Scientist: The target is a universal stress protein from Halomonas: MTAEVPLRVLALLDASPASVAALPAAVALAASREAELLALYVEEPELAQCAALPFTREVGARSGAIRGFTPADMALGQACRLARIQAALRQSLAGQALPHSLAVGQGAVVAEVQRLARAADLLVLGRAGLSARWGRPLGSTCRRLLLEAPCAVLIWNDAPVMAPGALRTLGEPAPSELLDWLTAGPLFDRVERLAPVSARELARRLAGERRGGLLLRRGQLTALLAEEPDWLGPLHLPLLVIP

The starting minibinder is: DDEPTEASEALMNRLRRDILEKAGLDPDDANLRFIFAFRRDDDGRPTVTAYAIRDGDEIPASFRFR

All structures and outcomes here are computed, not measured.

What happens on changing binder leucine 25 to glutamine and phenylalanine 36 to lysine? Loop residue Leu25 grazes target Arg133. Phe36, in the first strand, pairs backbones with target Arg57 and rests on Val59.

Colleague: The mutant underperforms in silico, so the starting design remains the current lead. No reliable complex emerges. Burying a charge against target Val59 may be costly, but either mutation could be responsible.

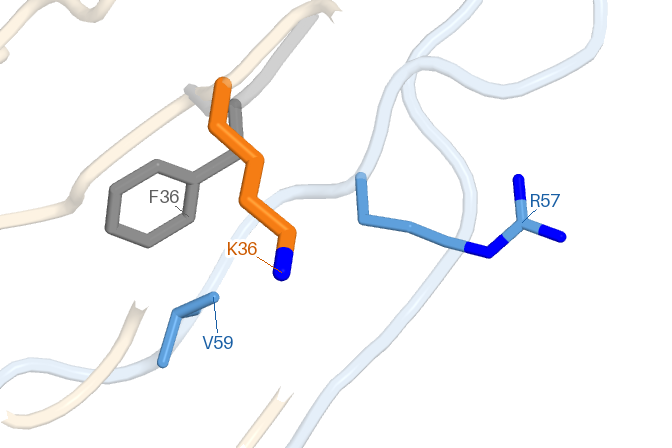
Phenylalanine 36 to lysine beside target Arg57 and Val59, with the old side chain gray, the new one orange and target residues blue. Each close-up shows one of several predicted models, with close polar atoms joined by dashes; some don't hold up in repeat predictions, and the text doesn't count them.

Scientist: What about aspartate 28 to asparagine with tyrosine 51 to tryptophan? Loop residue Asp28 brushes target Arg62. Tyr51, in the second strand, hydrogen-bonds to target Glu46 and lies against it, Leu47 and Cys50.

Colleague: This pair is superior by the score and is carried forward. Trp51 keeps the packing without the hydrogen bond, while Asn28 stays peripheral. A broader ring may cover that patch better, though neither mutation is tested alone.

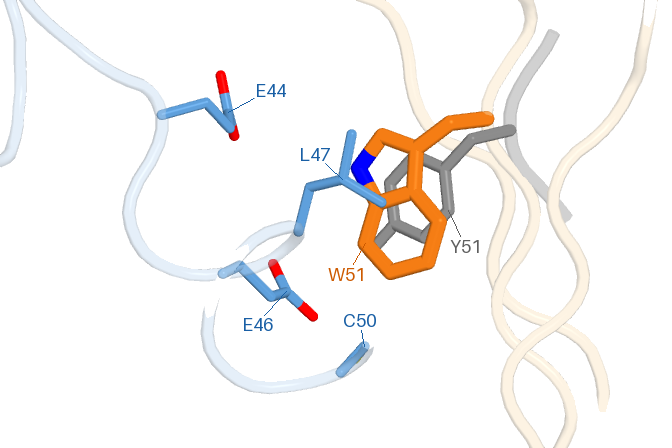
Tyrosine 51 to tryptophan among target Glu44, Glu46, Leu47 and Cys50.

Scientist: And glutamate 58 to glutamine with isoleucine 59 to valine, in the third strand? Binder Glu58 skims target Arg84, and Ile59 has no steady partner.

Colleague: They are predicted to be tolerated, without gain, and are not kept. Gln58 meets target Glu44, and Val59 just reaches target Leu130, apparently adding little.

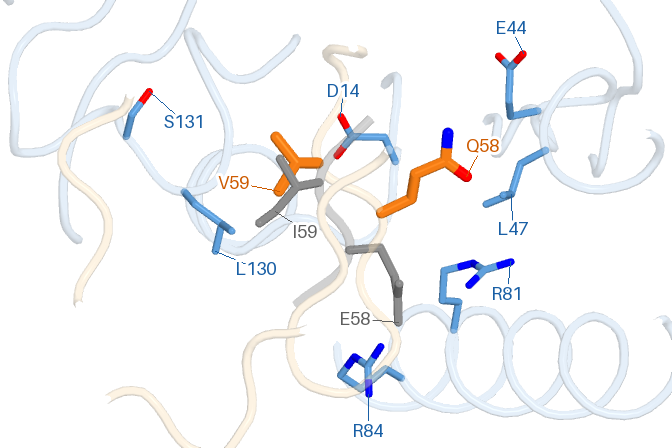
Isoleucine 59 to valine and glutamate 58 to glutamine near target Glu44, Arg84 and Leu130.

Scientist: How does glycine 56 to glutamine fare? This loop glycine's backbone hydrogen-bonds to target Arg84.

Colleague: It outperforms the current lead in silico and replaces it. Gln56 packs against target Cys80, and binder Asp57 settles onto target Cys80 and Arg84, although some contacts with target Trp134 disappear. Having a side chain probably helps seat the loop against the target helix.

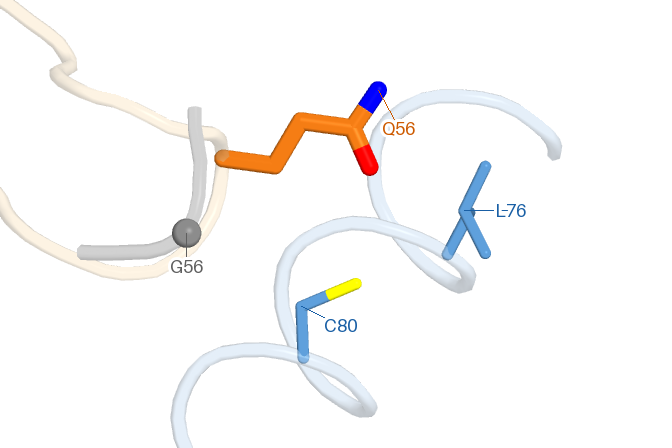
Glycine 56 to glutamine near target Leu76 and Cys80, with the old binder overlaid on the new pose.

Scientist: Consider aspartate 1 to serine with phenylalanine 63 to tyrosine. Terminal Asp1 grazes target Phe55, and third-strand Phe63 leans on target Trp134.

Colleague: That mutant is inferior by the score and is dropped. Neither new residue holds a steady contact, and binder Asp57 loses its packing. Those losses may matter, but the blame cannot be assigned to either mutation.

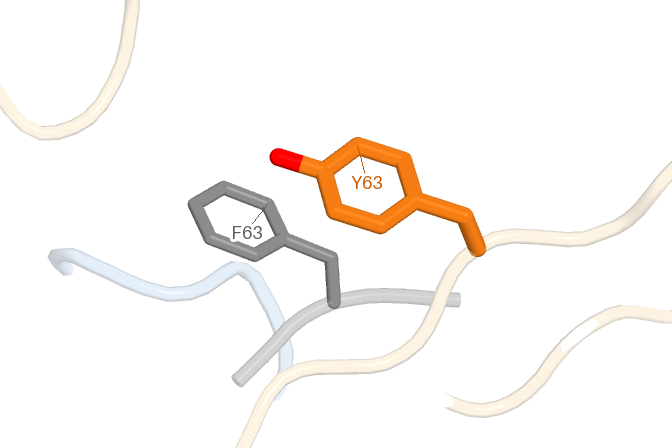
Phenylalanine 63 to tyrosine, with the old binder overlaid on the new pose and no target residue close enough to draw.

Scientist: What of asparagine 28 to aspartate with isoleucine 59 to methionine? Asn28 brushes target Arg62. Ile59 now pairs backbones with target Ala15 and nestles among Ala15, Glu44, Arg81 and Leu130.

Colleague: The combination is predicted to be damaging, so the current lead stays. Asp28 remains peripheral, while Met59 shifts toward target Asp14, Tyr41 and Glu43, losing the backbone pairing. Its longer, unbranched chain may fit poorly, though the added charge at 28 could contribute.

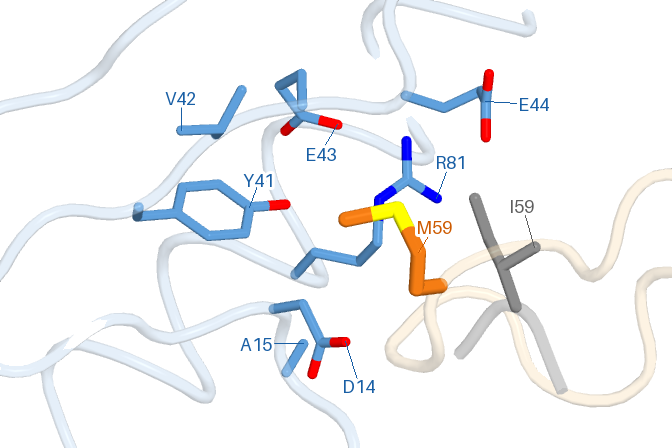
Isoleucine 59 to methionine near target Asp14, Ala15, Tyr41, Glu43, Glu44 and Arg81.

Scientist: And glutamate 9 to glutamine with phenylalanine 36 to tyrosine? Glu9, in the helix, touches target Ile66, while Phe36 sits on target Val59 and pairs with Arg57.

Colleague: This mutant underperforms severely in silico and is discarded, with no dependable placement on the target. A hydroxyl may be unwelcome beside the paired strands, but the helix mutation is an equally open suspect.

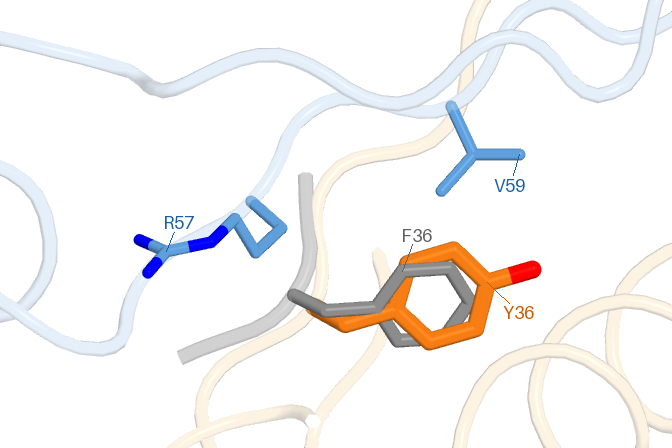
Phenylalanine 36 to tyrosine beside target Arg57 and Val59.

Scientist: What does arginine 64 to glutamate do? This third-strand arginine forms a salt bridge with target Glu46.

Colleague: By the score it is inferior, so arginine stays. Glu64 finds no steady partner, and binder Ile59 loses its backbone bond to target Ala15. Reversing the charge likely removes an attraction that holds this strand in place.

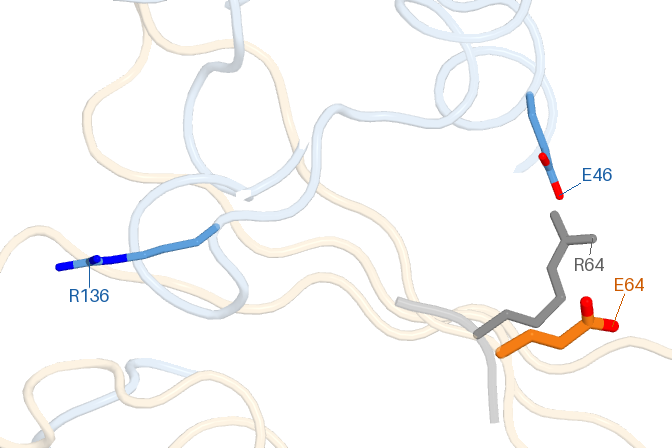
Arginine 64 to glutamate with target Glu46 and Arg136.

Scientist: How about aspartate 29 to serine with isoleucine 35 to methionine? Loop residue Asp29 skims target Ala61 and Arg62. First-strand Ile35 fits against target Leu47, Glu58 and Phe69.

Colleague: They are predicted to be highly damaging and are rejected. The complex is too uncertain to read contacts from. Isoleucine's branched shape favors strands and may suit this patch, but Asp29 could also be supporting its loop.

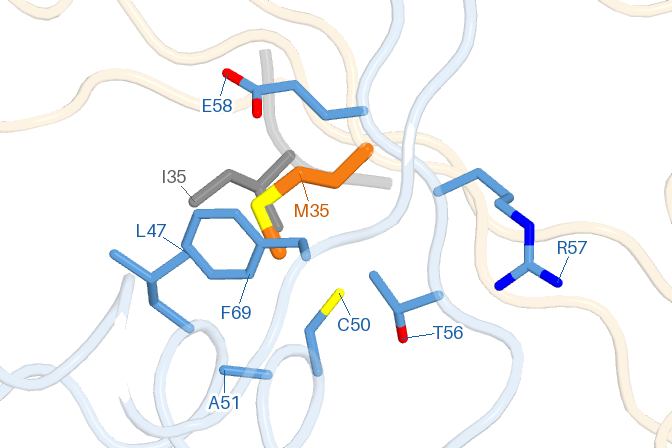
Isoleucine 35 to methionine among target Leu47, Cys50, Glu58 and Phe69.

Scientist: What about phenylalanine and leucine replacing prolines: proline 4 to phenylalanine and proline 60 to leucine? Pro4, in the helix, touches target Phe55, and third-strand Pro60 touches target Pro17.

Colleague: Together they are predicted to be advantageous, and this mutant becomes the current lead. Both keep their partners, while binder Thr49 gains contact with target Glu46, and binder Ile59 with target Leu47. Aromatic packing at 4 or a more regular strand without proline at 60 could explain it.

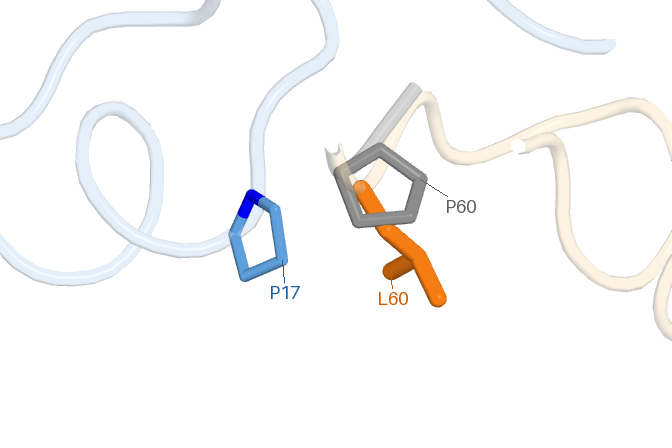
Proline 60 to leucine beside target Pro17.

Scientist: Take serine 62 to arginine with phenylalanine 63 to tyrosine, both in the third strand. Ser62 lightly touches target Leu130 and Trp134, and Phe63 rests on that tryptophan.

Colleague: The result is level by the score, so neither is adopted. Arg62 forms salt bridges with target Glu44 and Glu46, and Tyr63 holds target Trp134 this time. Packing elsewhere is lost, including that of binder Thr49, perhaps offsetting the gains.

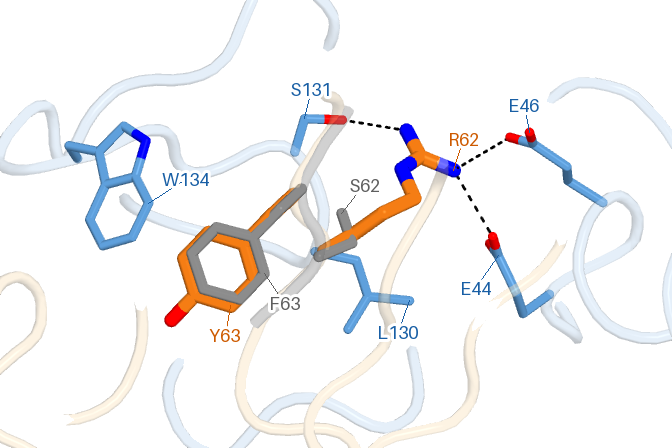
Serine 62 to arginine and phenylalanine 63 to tyrosine near target Glu44, Glu46, Leu130 and Trp134.

Scientist: And glutamine 56 to leucine with phenylalanine 63 to leucine? Gln56 contacts target Cys80 and, through its backbone, Arg81. Phe63 lies against target Trp134.

Colleague: The pair is predicted to be tolerated, leaving the current lead unchanged. Those contacts persist, and Leu56 also reaches target Leu76. Leucine seems to provide adequate packing at both sites.

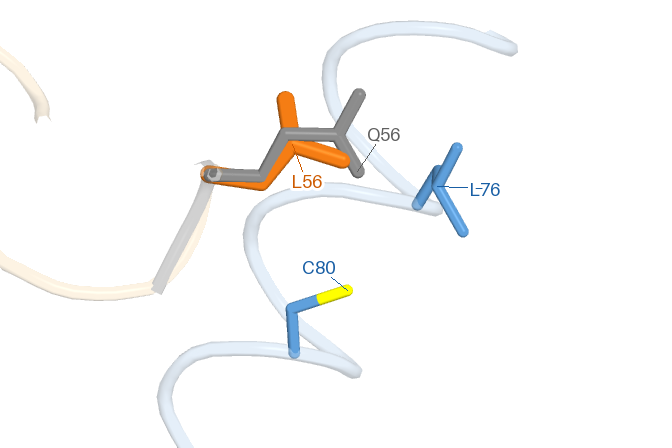
Glutamine 56 to leucine beside target Leu76 and Cys80.

Scientist: What follows from alanine 30 to glutamate with isoleucine 59 to leucine? Loop residue Ala30 grazes target Arg62. Ile59 pairs with target Ala15 and also contacts Leu47, Arg81 and Leu130.

Colleague: It performs about the same in silico and is set aside. Glu30 forms a salt bridge with target Arg62, while Leu59 keeps the backbone pairing but packs only against target Ala15. The gain and loss may cancel.

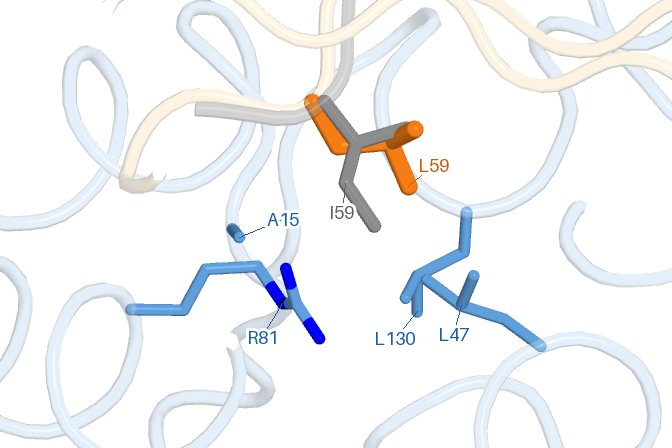
Isoleucine 59 to leucine with target Ala15, Leu47, Arg81 and Leu130.

Scientist: And aspartate 2 to proline? Asp2 begins the helix and has no stable target contact.

Colleague: That is neutral by the score and is not retained. Pro2 has no steady partner either, and proline is probably easy to accommodate where a helix starts.

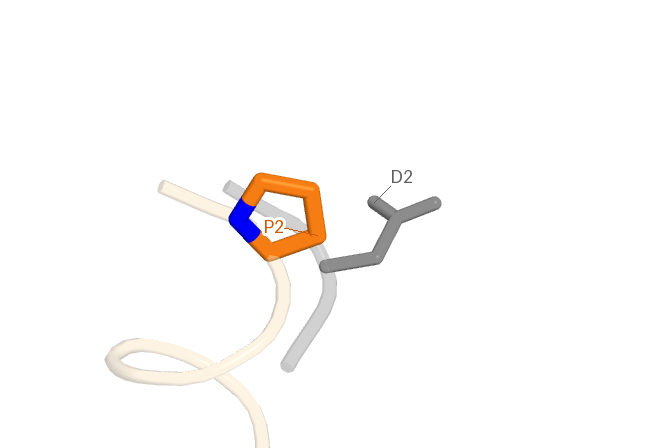
Aspartate 2 to proline, with no target residue close enough to draw.

Scientist: How about methionine 12 to glutamine with phenylalanine 63 to leucine? From the helix, Met12 reaches target Arg57, Val59 and Ile66, while Phe63 meets target Trp134.

Colleague: This mutant is far inferior by the score and is dropped. Gln12 loses target Val59, whereas Leu63 keeps its partner. Since Leu63 is tolerated alongside Leu56, the likelier cause is a polar amide replacing methionine on a hydrophobic patch.

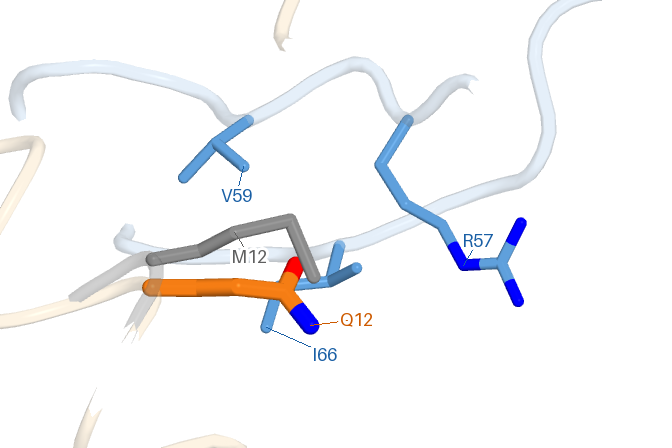
Methionine 12 to glutamine beside target Arg57, Val59 and Ile66.

Scientist: Which design is best overall?

Colleague: The one carrying Phe4, Asn28, Trp51, Gln56 and Leu60. It far outperforms the start in silico, with a confidently predicted interface: DDEFTEASEALMNRLRRDILEKAGLDPNDANLRFIFAFRRDDDGRPTVTAWAIRDQDEILASFRFR

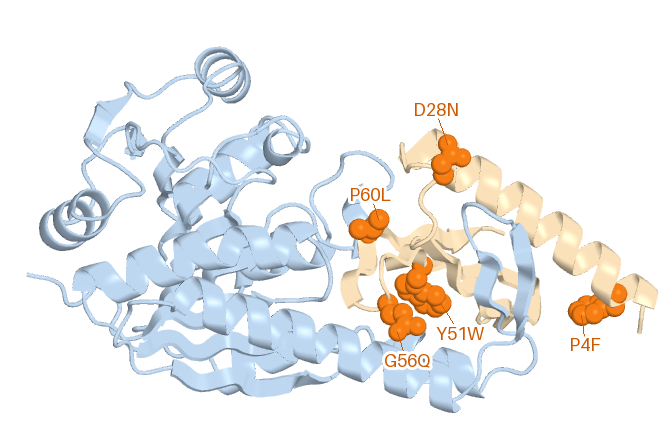
The final complex, with the target pale blue, the binder pale orange and side chains that differ from the start as orange spheres.

Scientist: So what does this target want from a binder?

Colleague: The predictions favor backbone pairing from binder Leu32, Phe34 and Phe36 to target Ala61, Val59 and Arg57, surrounded by hydrophobic side chains. That means binder Met12 on target Val59 and Ile66, binder Ile35 on target Leu47 and Phe69, and possibly large aromatics at binder positions 4 and 51.

They also favor glutamine or leucine at 56 against target Cys80, a branched hydrophobic residue at 59 pairing with target Ala15, a residue at 63 that packs against target Trp134, and a positive charge at 64 facing target Glu46. Extra salt bridges bring no evident gain in these mutants. Avoid a negative charge at 64 and, on the less certain evidence of paired mutations, polar groups at 12 or 36 and methionine at 35 or 59.